Target, a DUF2384 domain-containing protein from Rhodospirillales: MRRPIQSSAPTDAQREATVAKACLRAAEHLGLTNSQLADVIGISESSVSRMGKGAYLLTYGSKQYELALLFLRLFRGLDAILGSDDVASRSWLQSENTSLRGKPIDLILSVTGLNHVADYVDSRRARI

Starting design, an 84-residue minibinder: RDRRDERFERLLLRAARDDDDDEEEEDEIFDILFRAAIDEFDDNYDDDDDDDDRDQAFIDIFYEFYQNYIKRYEEIMERRKRKR

Backbone model:
Amino acid sequence: MRRPIQSSAPTDAQREATVAKACLRAAEHLGLTNSQLADVIGISESSVSRMGKGAYLLTYGSKQYELALLFLRLFRGLDAILGSDDVASRSWLQSENTSLRGKPIDLILSVTGLNHVADYVDSRRARI
Amino acid sequence: RDRRDERFERLLLRAARDDDDDEEEEDEIFDILFRAAIDEFDDNYDDDDDDDDRDQAFIDIFYEFYQNYIKRYEEIMERRKRKR
């Protein structure tokens, strides 16, 4: 029997807290600095630091929240392909990629680059 | 499936044995649940869904995983109190 929902959907605040924690954990696993994560999701480095202390959240529905979701899509894709291997994931991000024409770690620092890298990773999952 | 449930239960019992609410242990549990949600999400969602809707659905599913962990942790702690 398929029942899609057994409880109420999360509140905006619950989503914001979940996304904030998830982004910090993903950045840790991928080896991103606070400065790099800040560039990826479009906030200041001081805001990333405050987010790590529980003093800053990404507003649900904001552009920064949407960039965080996109970053998490990239993390999910890498985790699925590489099997939760932080060494492999970090190495992939830091290596020149001929198809992407650059290092993924540098490319994800812009909205256009983040989109391209996330799409690239998703296309490799779909080929399975 | 039964094996996945047993693994999850062992994780909860391990966490409950440590009285100290260590931030490092919380992060480890978060990571385990997050990656479990990735596996569950990949099994249940079609590539044809809108990307924005899929991203938010994943967050909501993961939130439910995390809430279920808290609920079961509280149940285990209640049982330990009653045996006292």

The site is a mostly helical surface where a nonpolar patch (V19, A22, L69, F75) lies among basic residues (R15, K21, R25, R73, R76), with acidic D79 and D86 to one side. The binder meets it with its second and third helices. All structures and outcomes here are model predictions, with no experiment behind them.

Residue names such as R25 belong to the target unless marked as the binder's; replacements and positions always refer to the binder. Each round modifies the parent sequence, the best design so far, and is compared with it.

Round 1 changes R to V at position 35, I to Y at 38 and Y to L at 63. The arginine pairs with D79 and D86, the isoleucine rests against R76 and D79, and the tyrosine hydrogen-bonds to Q14. Predicted affinity weakens sharply. The new tyrosine reaches R125, but valine hardly meets the target and leucine cannot bond to Q14. Those lost polar contacts may outweigh the gain.

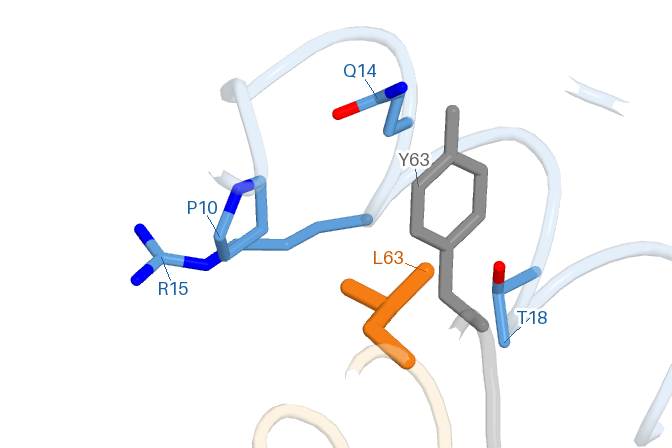
Y to L at position 63 near P10, Q14, R15 and T18, with the old side chain gray, the new one orange and target residues blue. Only one of the repeated predictions is pictured each time, with dashes for its possible hydrogen bonds; some don't hold up in repeat predictions, and the text doesn't count them.

Round 2 tries F to M at position 30, R to D at 35 and F to V at 58. The old residues touch K21, A22 and R25; D79 and D86; and R76, respectively. Modelled engagement wanes drastically, and no reliable complex emerges. An aspartate facing the target's acids is a plausible cause, as is the missing ring beside R76.

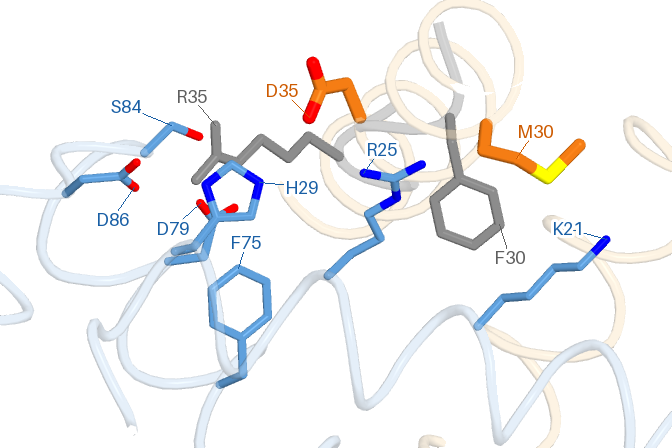
R to D at position 35 and F to M at 30, with K21, R25, D79 and D86.

Round 3 replaces salt-bridging aspartates: D to E at position 31 (partner R25), D to M at 42 (R125) and D to Y at 60 (R15). Predicted affinity is badly compromised. Glutamate keeps a hydrogen bond to H29, methionine lies against R76, A80 and R125, and tyrosine meets I5 and P10. None retains its salt bridge, and the added packing apparently fails to compensate.

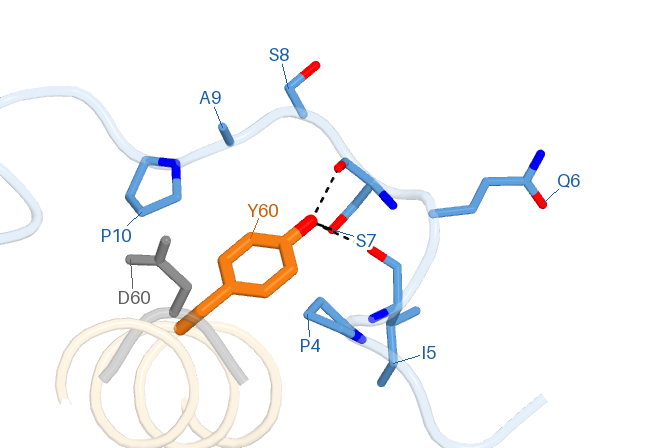
D to Y at position 60 beside target residues P4 through P10.

Round 4 takes D to G at position 31, D to H at 42 and E to V at 64, removing the partners of R25 and R125 and a glutamate that grazes S8. Set against the parent sequence, computed binding is about the same. The binder shifts, histidine bonds to D79 and valine meets I5. The aspartates at 31 and 42 thus seem dispensable, at least with these compensations.

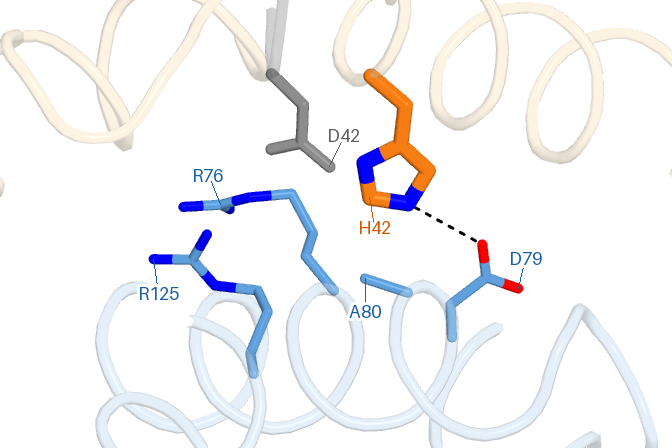
D to H at position 42 with R76, D79, A80 and R125.

Round 5 makes D to Y at positions 31 and 55, and I to W at 59. The aspartates pair with R25 and with R73 and R76, while the isoleucine sits against T18, V19 and L69. The predicted verdict is strongly unfavorable, with no dependable placement of the binder. The large rings may crowd the interface while removing useful charge.

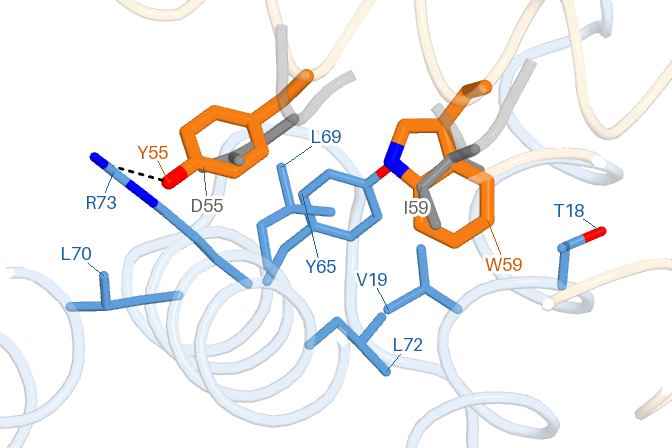
I to W at position 59 and D to Y at 55, with T18, V19, L69 and R73.

Round 6 brings D to I at position 27, I to V at 38 and F to L at 58. The aspartate bridges K21 and R25, and the other two lean on R76. The combination greatly hurts predicted binding and leaves the docking uncertain. Smaller side chains may cover R76 poorly, and isoleucine offers K21 no polar partner.

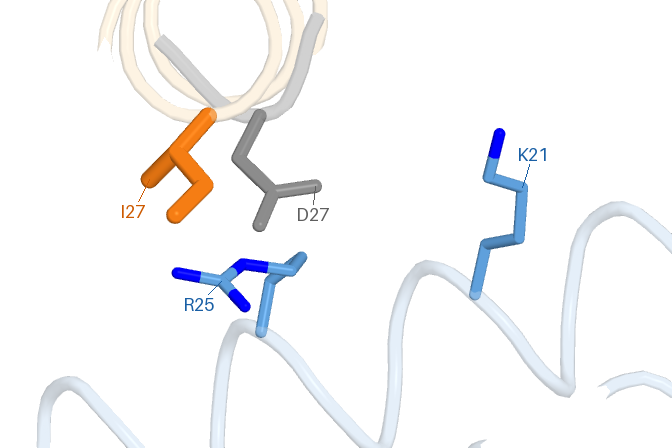
D to I at position 27 next to K21 and R25.

Round 7 is conservative: D to E at positions 31 and 55, which pair with R25 and with R73 and R76, and F to L at 62, which touches T18. Expected affinity weakens. The new residues largely keep those partners, although binder D27 loses its bridge to K21. The contacts do not clearly explain the decline.

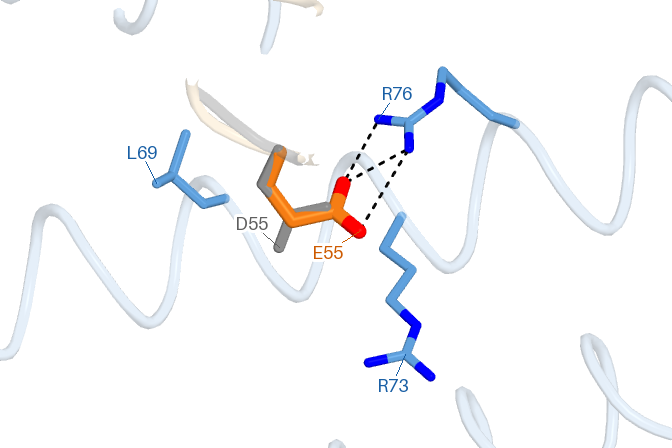
D to E at position 55 with L69, R73 and R76.

Round 8 changes F to Y at position 8, D to N at 27 and E to K at 28. Only the aspartate has steady partners, K21 and R25. Modelled engagement intensifies, and this variant becomes the parent sequence. Asparagine hydrogen-bonds to K21 and lies against R25, binder I38 gains F75, and positions 8 and 28 still make no lasting contact. Trimming the very acidic binder's charge might help, but no replacement can be credited alone.

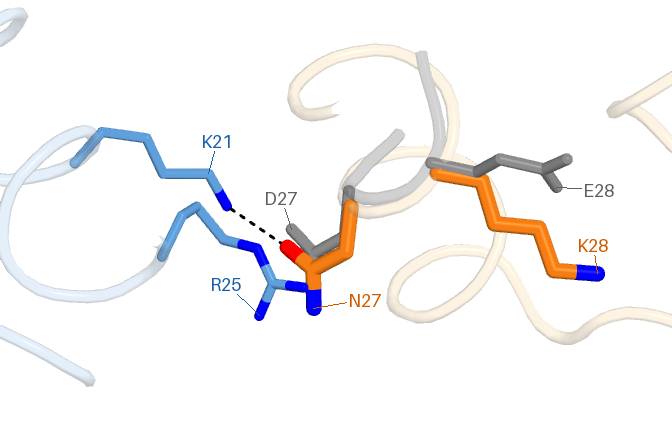
D to N at position 27 and E to K at 28, near K21 and R25.

Round 9 tries N to L at position 44, F to S at 62 and E to F at 64. The phenylalanine rests on T18, the glutamate brushes I5, and the asparagine has no regular partner. Predicted affinity is compromised. The new ring finds P4 and P10, but serine scarcely reaches T18. Together with round 7, this suggests that position 62 prefers an aromatic side chain.

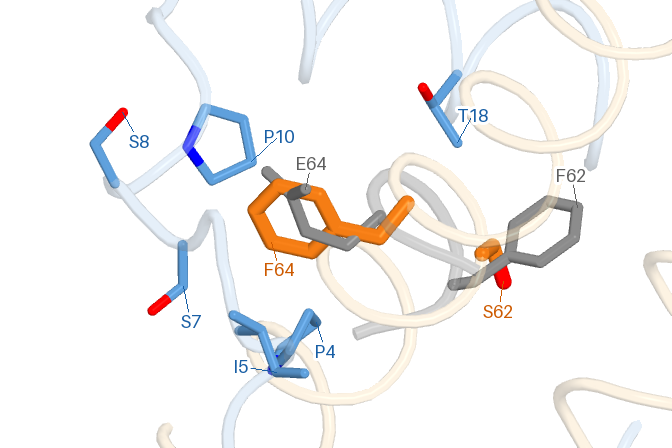
E to F at position 64 and F to S at 62, with P4, P10 and T18.

Round 10 makes D to A at position 31, D to E at 51 and F to L at 58, whose original residues contact R25 and H29, R73, and R76, respectively. Computed binding is far inferior to that of the parent sequence. The binder moves; glutamate keeps R73, but leucine only skims R76 and binder D55 loses its bridge to that arginine. Since glycine was tolerated at 31, loosening around R76 is the likelier cause.

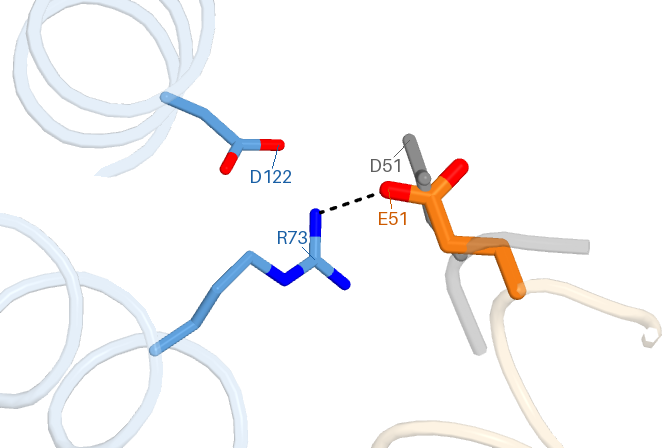
D to E at position 51 with R73 and D122.

Round 11 takes D to S at position 31, F to L at 34 and R to F at 35. The aspartate engages R25 and H29, the phenylalanine covers A22 and F75, and the arginine pairs with D79 and D86. The predicted verdict is neutral. Serine keeps the H29 bond, leucine spreads over A22, R25, A26 and F75, and the new ring contacts H29, F75, D79 and S84. Broad packing may substitute for the arginine's salt bridges.

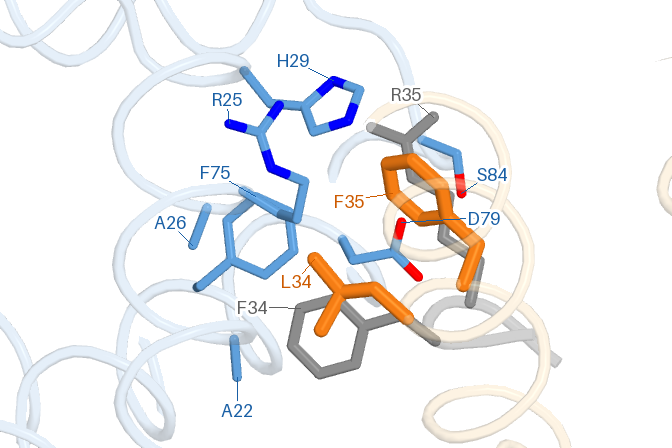
R to F at position 35 and F to L at 34, with A22, H29, F75 and D79.

Round 12 brings D to S at position 55, F to A at 58 and Y to F at 63. The first two both contact R76, and the tyrosine bonds to Q14. This severely hurts modelled binding, and no trustworthy arrangement is found. Stripping both charge and packing from R76 is a likely reason, possibly compounded by the missing hydroxyl.

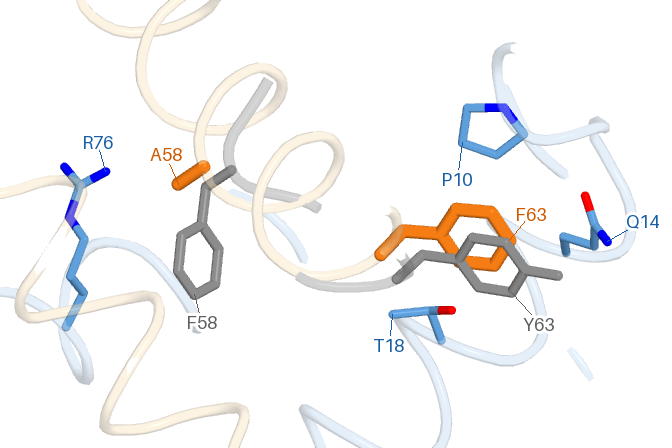
Y to F at position 63 and F to A at 58, with P10, Q14 and R76.

Round 13 changes R to Q at position 35, I to L at 59 and Y to F at 63, where the existing residues meet D79 and D86; T18, V19 and L69; and P10 and Q14. Predicted affinity weakens greatly, and the binder's placement is unresolved. Mild as they look, these replacements remove a charge, a beta-branch and a hydroxyl, any of which could matter.

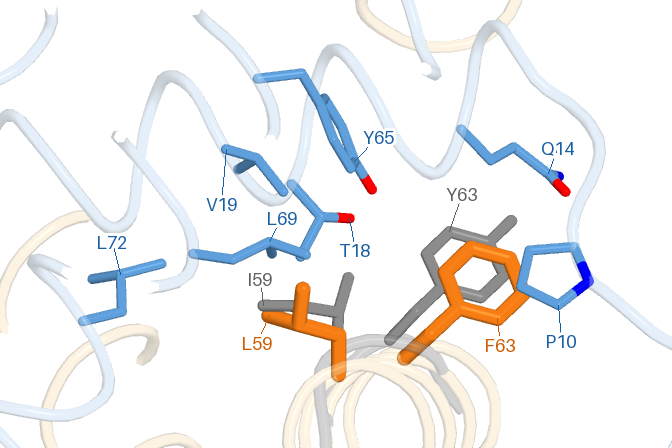
I to L at position 59 and Y to F at 63, with Q14, T18, V19 and L69.

Round 14 tries F to L at position 30, E to G at 64 and F to Y at 65. Position 30 touches K21, A22 and R25, the glutamate grazes I5, and position 65 has no stable contact. Modelled engagement intensifies, and these replacements join the parent sequence. Leucine keeps K21 and R25, glycine brushes R3 and P4, and tyrosine lies against M1 and R3. Binder D5, Y8 and I32 also pick up M1, so capture of the target's N-terminal tail probably explains the gain.

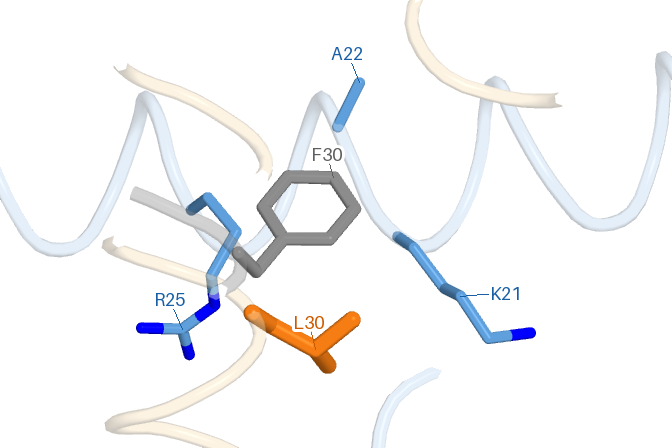
F to L at position 30 with K21, A22 and R25.

Round 15 makes E to S at position 40, D to E at 51 and D to Y at 60, all salt-bridge partners, of R3, R73 and R15 respectively. Expected affinity is heavily compromised, with no convincing complex. Tyrosine at 60 also featured in the decline of round 3, hinting that R15 needs its acid.

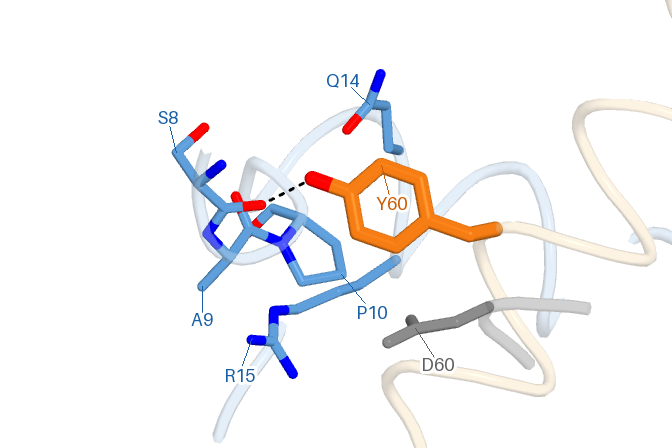
D to Y at position 60 near P10, Q14 and R15.

Round 16 takes F to L at position 34, E to L at 40 and D to P at 51. The ring spans A22, R25, A26, H29 and F75, and the acids pair with R3 and R73. Computed binding is essentially indistinguishable from that of the parent sequence. The leucines keep much of the packing, while proline hardly contacts R73. Neither salt bridge appears essential, which points further toward position 60 in round 15.

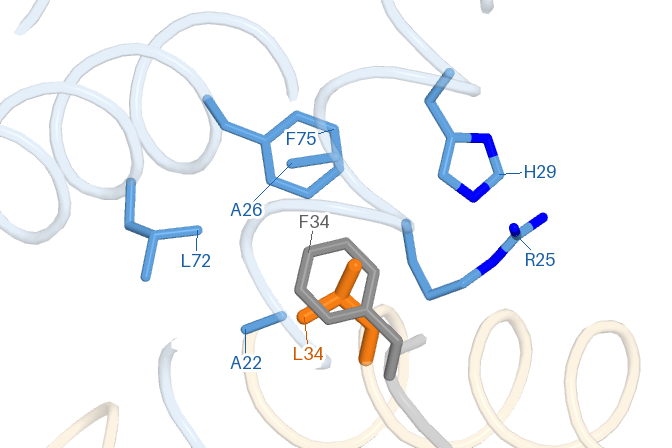
F to L at position 34 with A22, R25, A26, H29 and F75.

Round 17 brings D to K at position 51, D to E at 55 and Y to R at 65. Both aspartates pair with R73, the second also with R76, and the tyrosine rests on M1 and R3. The predicted verdict is very unfavorable. Lysine reaches D119 but sits near the like-charged R73, glutamate bridges only R76, and arginine makes no sustained contact as several M1 contacts vanish. Repulsion and release of the tail probably both contribute.

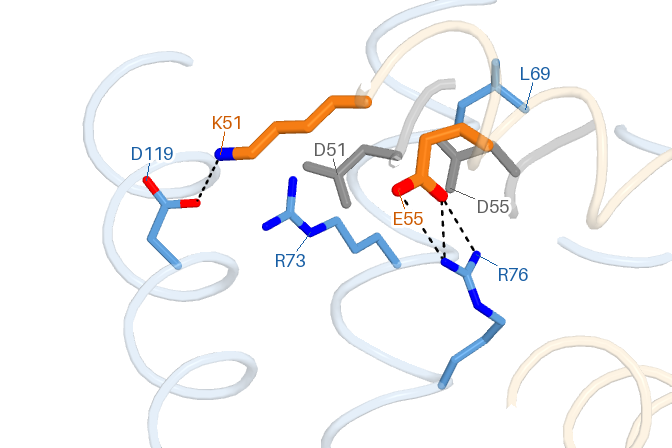
D to E at position 55 and D to K at 51, with R73, R76 and D119.

Round 18 changes D to S at position 47, D to E at 55 and Y to A at 63. These residues pair with R125, bridge R73 and R76, and bond to Q14, respectively. The set hurts predicted binding. Serine loses R125, alanine touches P10 and T18 without reaching Q14, and neither position 55 nor 51 still bridges R73. The longer glutamate may fit this arginine pair less well.

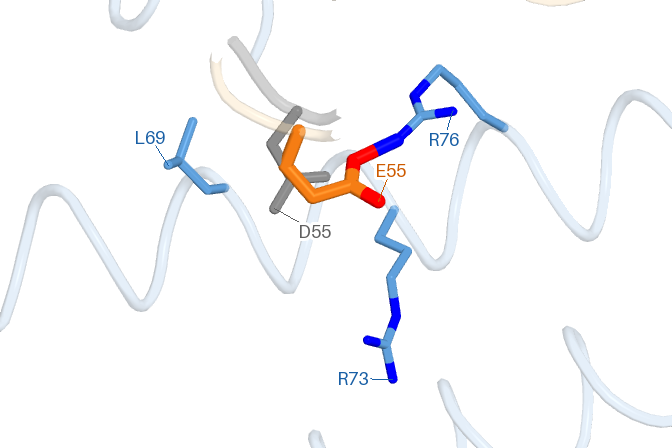
D to E at position 55 alongside L69, R73 and R76.

The best design comes from round 14 and also carries the replacements of round 8. It is predicted to bind far better than the starting design, with a confidently modelled interface.

Final sequence: RDRRDERYERLLLRAARDDDDDEEEENKILDILFRAAIDEFDDNYDDDDDDDDRDQAFIDIFYGYYQNYIKRYEEIMERRKRKR

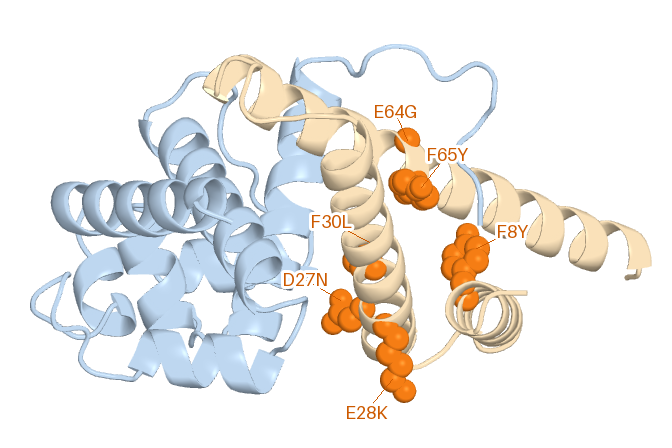
The final complex, with the target pale blue, the binder pale orange and side chains that differ from the start as orange spheres.

The predictions favor a binder that combines close packing with well-placed acids, though every round changes several residues, so individual preferences are inferred. On the third helix, they favor binder D55 between R73 and R76, F58 against R76, I59 over V19 and L69, D60 beside R15, F62 on T18 and Y63 bonded to Q14. Every variant that alters one of these fares worse. Binder Y65, in the company of G64 and L30, appears to extend the interface to the target's tail.

The second helix is more forgiving in the models. Position 34 takes phenylalanine or leucine over A22 and F75, position 35 suits arginine or a large ring, and position 38 is best left as isoleucine. Asparagine serves at 27, and the acids at 31, 40 and 42 can be given up in some combinations. The predictions argue against an acid facing D79 and D86, a positive charge beside R73, smaller side chains at 58 or 62, and even conservative replacements at 55, 59 and 63.